Designing a nanobody against a cupin domain-containing protein

The target was a cupin domain-containing protein from Actinomycetota, possibly a single domain of a longer chain.

Target sequence: MGATLYELAPDAPETRMHMHFGAEEMFFVLSGRPLFRNQQGNEELAPGDFVFCPEGRAGLHTFSNPTEEPAQILAISAGSFPDVVAYPEHGYAWVATRDPDPELLARGGDPGIIARFEIPIE

Starting nanobody (VHH): QVQLVESGGGLVQAGGSLRLSCAASGRTSNIYMMAWFRQAPGKEREFVAAVNVDGNPKYADSVKGRFTISRDNAKNTVFLQMNSLKPEDTAVYYCAAIARDTDGLPGRFIAYWGQGTQVTVSS

Predicted starting complex, target first:
């Protein structure tokens, strides 16, 4: 189980819409009013709001912050590593490790991503 | 958003010891790993040692048994104890903080780098 604090700047554009095949995620809004988008559409969230993103297509999601205030979102994940993360709107997926590998960083790579491959664009 | 301040470099005779330190400040909540790298003249930067948030260290083979990395989580500070120093250890030593990407791309990490501190080991 892992936790990551995401901070979205004022007017932050969407991150890439994605889904996990090795993890499920919960998102808890600590501050601000971030915009959550999934296959059902957009929803503005507020402090204290909670969303759940299961593995696979049912958990497809992205966030943006079309406000003048920063937003903080606590992401809590459960699953196995390596995880496969797919980005259907961009046509690729990657294999993510739990722990960064500093050897990859020394060589100029992303220390958390061990492989990338193409998938059908949606 | 993260600043790193390195200290402890200098000149030392072979067989001697030095202790490097690196303090992180600014937005440190997403730092997952702190690490040391080094670069000698004419060579590529290479990994030396790292420690993650759980306190688990990792070492390059060339320093294993001689160098010890440790972390003070309360101060976001990492230390590199370098014993049995050799002329081959002469390099600029860089501290790095490896943090989760706050832009929301899963699996991505961002590295913040210090300015480096010179370590010179004379024979």
């Amino acid at each position: 189980m892992g936790a990551t604090l995401y901070e979205l700047a004022p007017d932050a554009p969407e991150t890439r819409m994605h889904m996990h095949f090795g993890a499920e995620e919960m998102f808890f809004v600590l501050s601000g009013r971030p915009l959550f988008r999934n296959q059902q559409g957009n929803e503005e969230l507020a402090p204290g709001d909670f969303v759940f993103c299961p593995e696979g297509r049912a958990g497809l999601h992205t966030f943006s912050n079309p406000t003048e205030e920063p937003a903080q979102i606590l992401a809590i994940s459960a699953g196995s590593f390596p995880d496969v993360v797919a980005y259907p709107e961009h046509g690729y997926a990657w294999v993510a490790t739990r722990d960064p590998d500093p050897e990859l960083l020394a060589r100029g790579g992303d220390p958390g991503i061990i492989a990338r491959f193409e998938i059908p664009i949606e | 958003q993260v600043q790193l301040v390195e200290s402890g470099g200098g000149l030392v005779q072979a067989g001697g010891s030095l202790r490097l330190s690196c303090a992180a400040s600014g937005r440190t909540s997403n730092i997952y790993m702190m690490a040391w790298f080094r670069q000698a003249p004419g060579k590529e930067r290479e990994f030396v040692a790292a420690v993650n948030v759980d306190g688990n260290p990792k070492y390059a083979d060339s320093v294993k048994g001689r160098f010890t990395i440790s972390r003070d989580n309360a101060k976001n500070t990492v230390f590199l104890q370098m014993n049995s120093l050799k002329p081959e250890d002469t390099a600029v030593y860089y501290c790095a903080a490896i943090a989760r990407d706050t832009d929301g791309l899963p699996g991505r990490f961002i590295a913040y780098w210090g300015q480096g501190t010179q370590v010179t080991v004379s024979s």

Residues are numbered sequentially along each chain, not by an antibody scheme. The site included a nonpolar patch formed by target Pro100 and the helix bearing Pro102 and Leu105. The binder covered it with framework residues Phe37, Phe47 and Trp113, helped by its CDR1 and CDR3 loops, while the middle of CDR3 reached toward target His18, Tyr87 and Trp94. All structures and binding changes here were computed from modelled interfaces, not measured.

1. Tyrosine in place of Arg27, in CDR1, was predicted to leave affinity about the same. Arginine's salt bridge to target Glu7 disappeared and tyrosine found no steady partner, suggesting that the bridge contributed little. The starting design remained the incumbent, the best design so far and the parent of the next mutant.

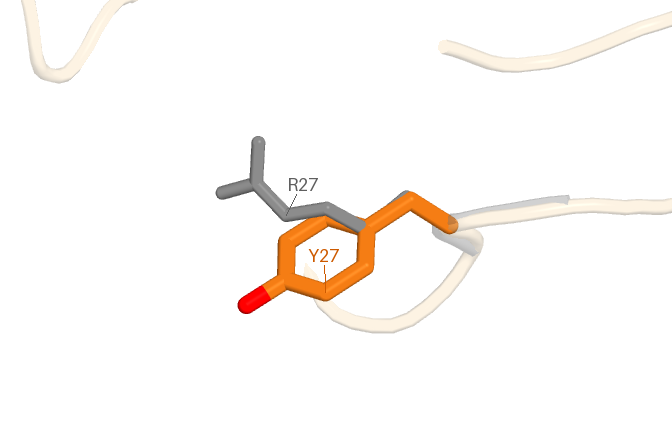
Tyrosine (orange) in place of Arg27 (gray), with the old binder overlaid on the new pose and no target residue (blue in other close-ups) near enough to draw. In every panel, a dashed line is a polar contact in that particular model; only those that persist from model to model count as bonds in the text.

2. Glutamine in place of Lys58 in CDR2, with tryptophan in place of Phe109 in CDR3, was predicted to stabilize the complex. Position 58 lost a salt bridge to target Asp101. Tryptophan stayed against target Pro100 and added a hydrogen bond to the target's Arg98 backbone, which a phenylalanine ring cannot make. Neither edit was tested alone, and both entered the incumbent.

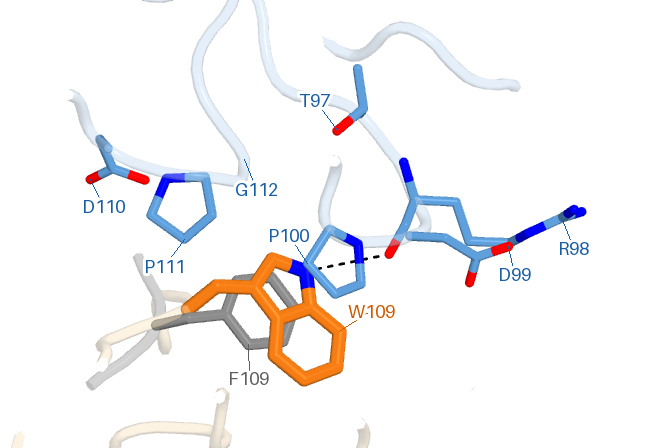
Tryptophan in place of Phe109, with target Arg98, Pro100 and Pro111.

3. Isoleucine in place of Leu105, in CDR3, was expected to enhance affinity. Leucine had rested against target Tyr6, Phe27 and Phe63, whereas isoleucine met Arg16, Tyr87 and Trp94. Binder Arg27 and Asn30 also gained hydrogen bonds to the target backbone, so the benefit may have come from a wider repositioning. This mutant became the incumbent.

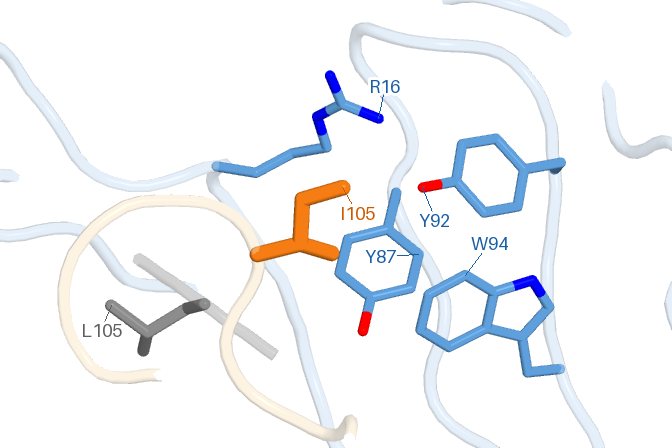
Isoleucine in place of Leu105, old binder overlaid on the new pose, with target Arg16, Tyr87 and Trp94.

4. Methionine in place of Thr102, in CDR3, was predicted to destabilize the complex greatly. Both side chains touched target Tyr6, but hydrogen bonds from binder Asn30 to target Leu5 and from binder Gly104 to target Arg16 were lost. The longer chain may have disturbed the surrounding fit, and threonine stayed.

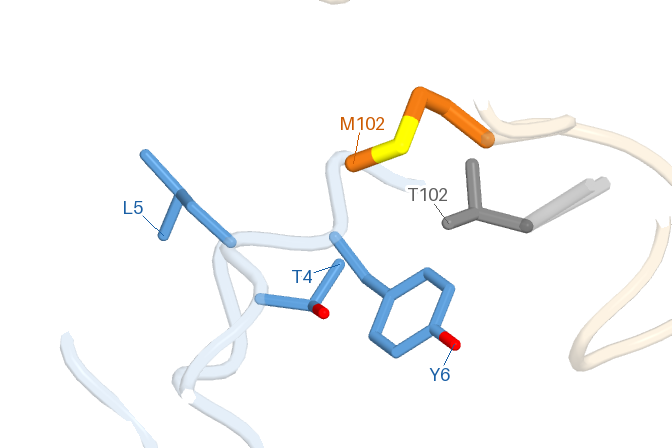
Methionine in place of Thr102, with target Thr4, Leu5 and Tyr6.

5. With methionine in place of Ile105 and proline in place of Gly107, both in CDR3, expected affinity hardly changed. Both new residues contacted target Tyr6, and methionine also reached Thr15 and Phe63. Binder Arg27 and Asn30 lost their bonds to the target, perhaps offsetting the gains. The incumbent stood.

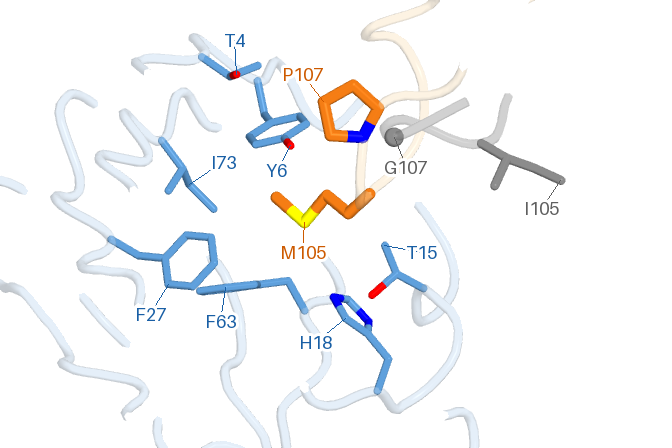
Methionine in place of Ile105 and proline in place of Gly107, old binder overlaid on the new pose, with target Tyr6, Thr15 and Phe63.

6. Serine in place of Asp103, in CDR3, was predicted to stabilize the complex and joined the incumbent. Either residue only grazed the target near Glu7. However, binder Thr102 gained contact with target Thr4 and hydrogen bonds to the backbone of Leu5 and Glu7, while binder Arg27 and Asn30 lost theirs. A small, neutral, polar residue may have helped CDR3 settle beside the acidic Glu7.

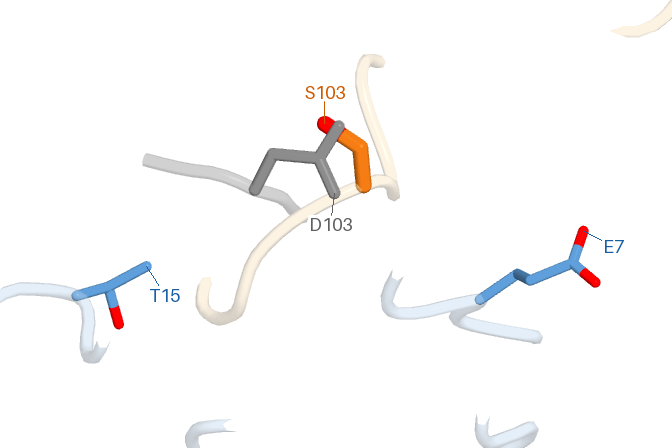
Serine in place of Asp103, with target Glu7 and Thr15.

7. Leucine in place of Ile105, a reversion, left predicted stability essentially unchanged. In the incumbent, isoleucine now lay against target Tyr6, Phe27 and Phe63; leucine did likewise and added Leu8. This aromatic patch apparently accepted either isomer, so isoleucine's earlier advantage seemed to depend on context. Isoleucine was retained.

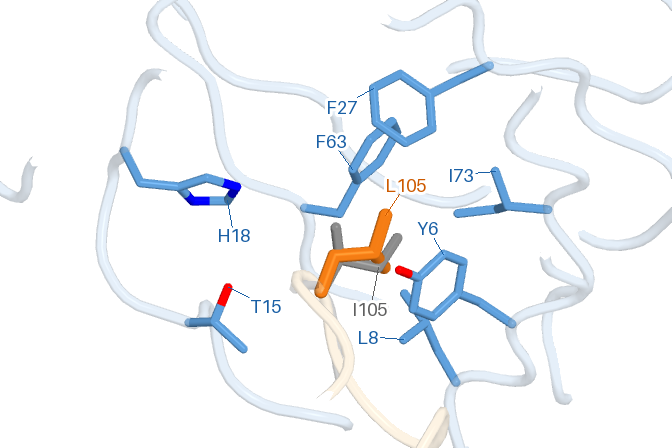
Leucine in place of Ile105, with target Tyr6, Leu8, Phe27 and Phe63.

8. Leucine in place of Gln58 and leucine in place of Gly104 were together expected to reduce affinity sharply. Position 58 still touched target Pro102, and binder Leu104 met target Tyr6, Leu8 and Phe63 where glycine had made little contact. Yet binder Thr102 lost its hold on target Thr4 and Leu5. Added bulk may have displaced the loop, though neither edit was isolated. Both were dropped.

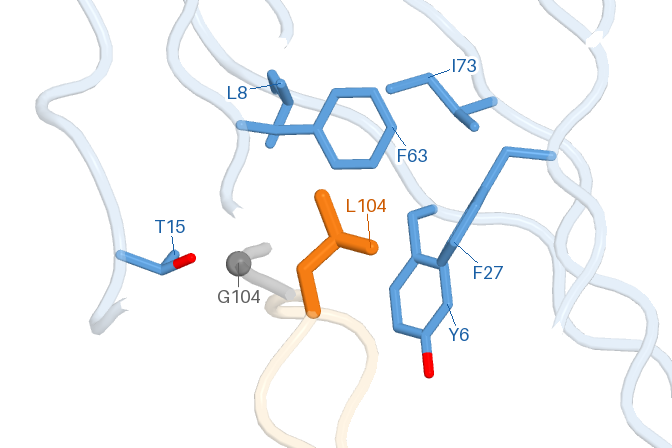
Leucine in place of Gly104, with target Tyr6, Leu8 and Phe63.

9. Phenylalanine in place of Ile98, at the base of CDR3, was predicted to destabilize the complex. The ring kept isoleucine's contacts with target Pro100, Leu105 and Pro111 and added Pro102, but binder Ala50 and Gln58 lost touch with that proline. The larger residue possibly crowded the helix, and the incumbent was unchanged.

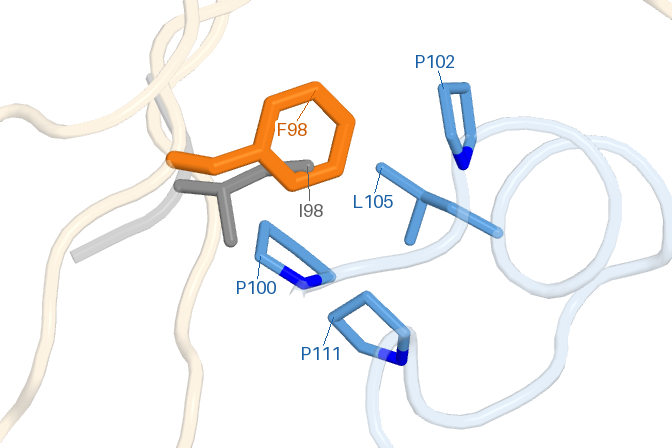
Phenylalanine in place of Ile98, with target Pro100, Pro102, Leu105 and Pro111.

10. The mutant with tyrosine in place of Arg108 and proline in place of Ala111, both in CDR3, was predicted to destabilize the complex severely. Arginine had only brushed target Asp110, whereas tyrosine leaned on Trp94; proline kept alanine's contact with target Leu105. Binder Thr102 lost its links to target Thr4 and Leu5, suggesting that one or both edits shifted the loop. Neither was kept.

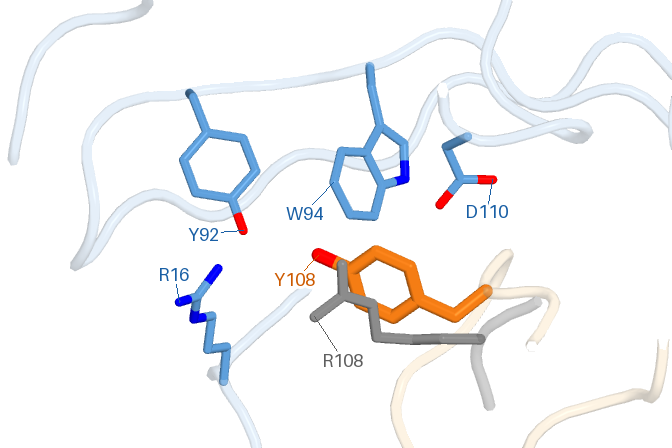
Tyrosine in place of Arg108, with target Arg16, Tyr92, Trp94 and Asp110.

11. Asparagine in place of Thr102 made little difference to expected affinity. It preserved the contact with target Tyr6 and the main-chain hydrogen bond with Glu7, though not the links to Thr4 and Leu5. A similarly sized polar residue seemed adequate, and those links alone appeared dispensable. The incumbent kept threonine.

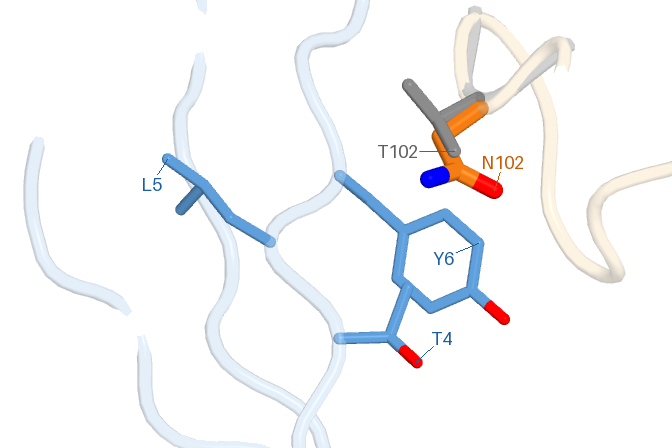
Asparagine in place of Thr102, with target Thr4, Leu5 and Tyr6.

12. Serine in place of Thr102 was expected to reduce affinity greatly. Of threonine's interactions, only a faint touch on target Tyr6 survived, and binder Ile105 came away from target Tyr6, Thr15 and Phe27. Serine lacks just a methyl group, which may have helped seat this stretch of CDR3. The edit was discarded.

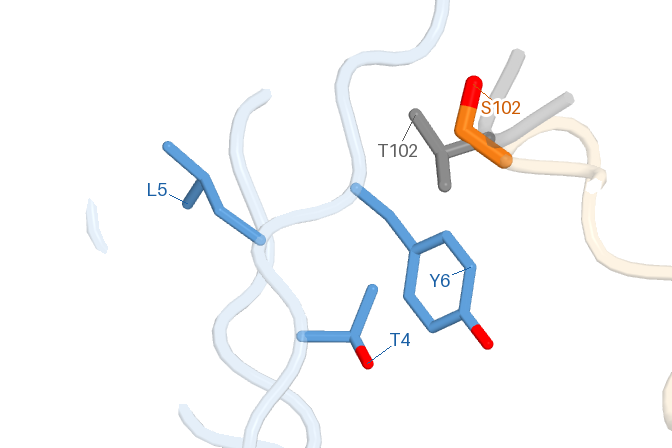
Serine in place of Thr102, with target Thr4, Leu5 and Tyr6.

13. Together, isoleucine in place of Ser103 and tyrosine in place of Arg108 were predicted to destabilize the complex strongly. Isoleucine, like serine, scarcely met the target, while tyrosine gained a hydrogen bond to target His20 and contact with Ala96. Binder Thr102 again slipped from target Thr4 and Leu5, and binder Ala50 from target Pro102. The edits' effects could not be separated, and neither was carried forward.

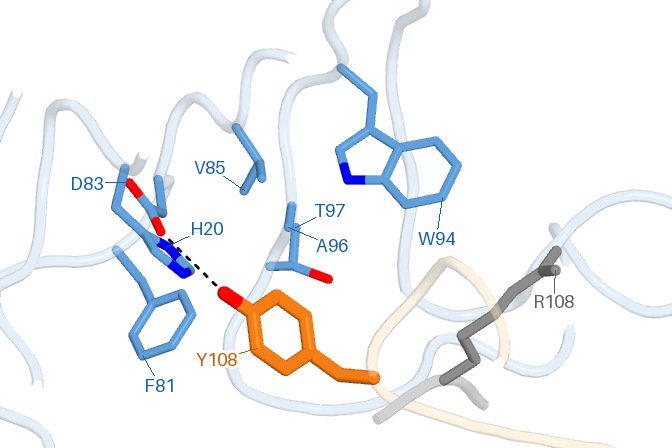
Tyrosine in place of Arg108, with target His20, Trp94 and Ala96.

14. Tyrosine in place of Trp109 was expected to reduce affinity. It kept contact with target Pro100 and bonded to the Arg98 backbone, but lost Pro111. Tryptophan's broader ring may have covered this proline-rich surface better, and it stayed in the incumbent.

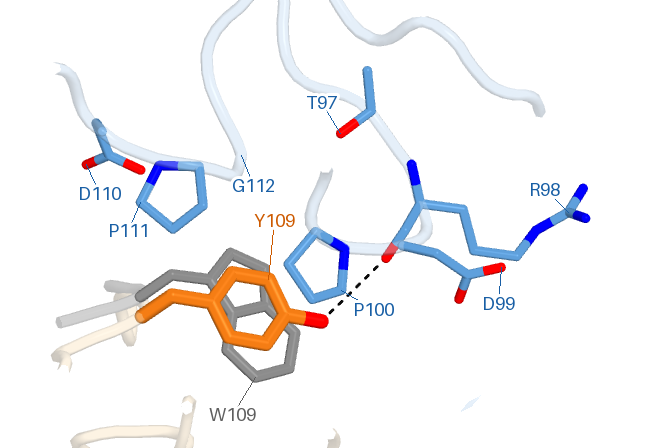
Tyrosine in place of Trp109, with target Arg98, Pro100 and Pro111.

15. Putting tyrosine in place of Thr102 was predicted to destabilize the complex. The ring still touched target Thr4 and Tyr6, but the hydrogen bonds to the Leu5 and Glu7 backbone were gone. Its bulk probably hindered close pairing with that strand, and the mutant was set aside.

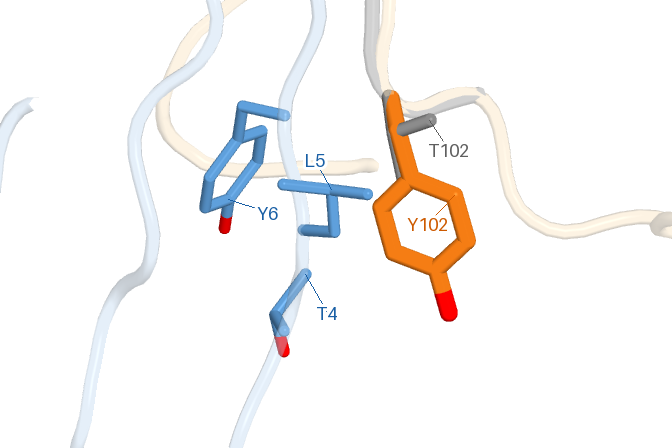
Tyrosine in place of Thr102, with target Thr4, Leu5 and Tyr6.

16. Phenylalanine in place of Gly104, combined with leucine in place of Pro106, was expected to reduce affinity. Phenylalanine reached target Pro13 and Thr15, and leucine kept proline's contact with target His18. Hydrogen bonds from binder Thr102 to target Leu5 and from binder Ile105 to target Thr15 were lost. Glycine and proline both shape turns, so either edit could have distorted the loop. The incumbent held.

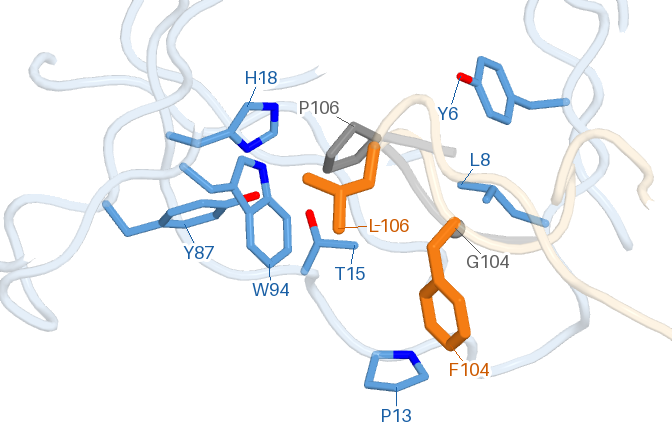
Phenylalanine in place of Gly104 and leucine in place of Pro106, with target Pro13, Thr15 and His18.

17. Alanine in place of Ser103 was predicted to destabilize the complex greatly and was not kept. Both residues only skimmed the target, so their own contacts did not explain the result. Binder Thr102 lost target Thr4 and Leu5, and binder Ala50 lost target Pro102, hinting that serine's hydroxyl supported the loop's placement.

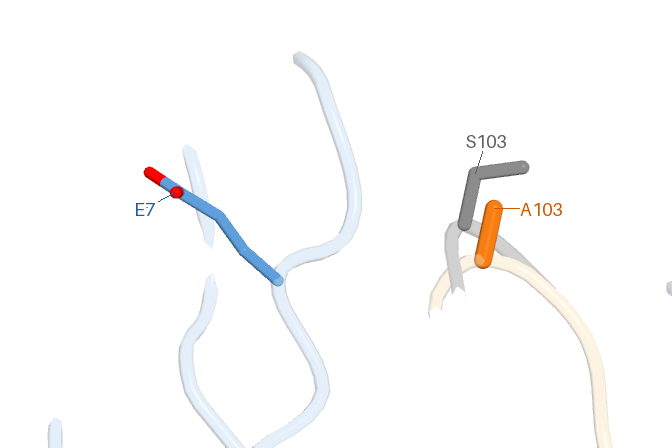
Alanine in place of Ser103, with target Glu7.

The best design overall was mutant 6, expected to enhance affinity greatly over the start. It carried glutamine in place of Lys58, serine in place of Asp103, isoleucine in place of Leu105 and tryptophan in place of Phe109, and its interface was predicted with confidence.

Final sequence: QVQLVESGGGLVQAGGSLRLSCAASGRTSNIYMMAWFRQAPGKEREFVAAVNVDGNPQYADSVKGRFTISRDNAKNTVFLQMNSLKPEDTAVYYCAAIARDTSGIPGRWIAYWGQGTQVTVSS

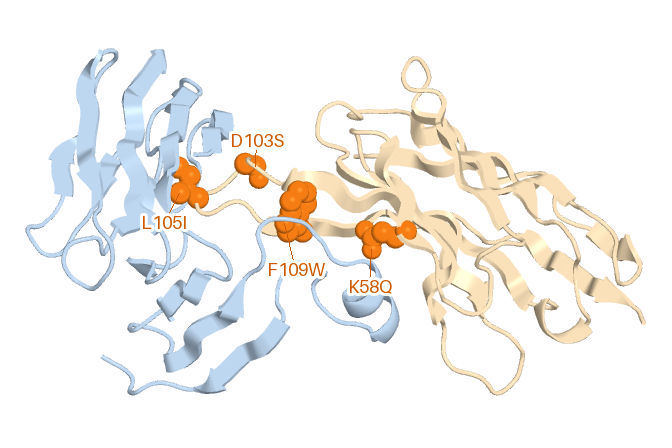
The final complex, with the target pale blue, the binder pale orange and side chains that differ from the start as orange spheres.

The predictions favored a binder that held two parts of this target. Around target Pro100, Pro102, Leu105 and Pro111, they favored largely nonpolar cover from binder Tyr32, Met33, Phe37, Phe47, Ala50, Ile98, Trp109, Ala111 and Trp113. Isoleucine was preferred to phenylalanine at binder position 98, and tryptophan to tyrosine at 109.

Along the target strand from Thr4 to Leu8, they favored a closely fitted CDR3: threonine or asparagine at 102 to pair with the target backbone, serine at 103, and isoleucine or leucine at 105 against target Tyr6, Phe27 and Phe63. They argued against serine, methionine or tyrosine at binder position 102, and aspartate or alanine at 103. Bulky residues at 104 and tyrosine at 108 also looked worth avoiding, though they were tried only in paired edits. Once this loop lay along the strand, new contacts did not make up in predicted affinity for unseating it.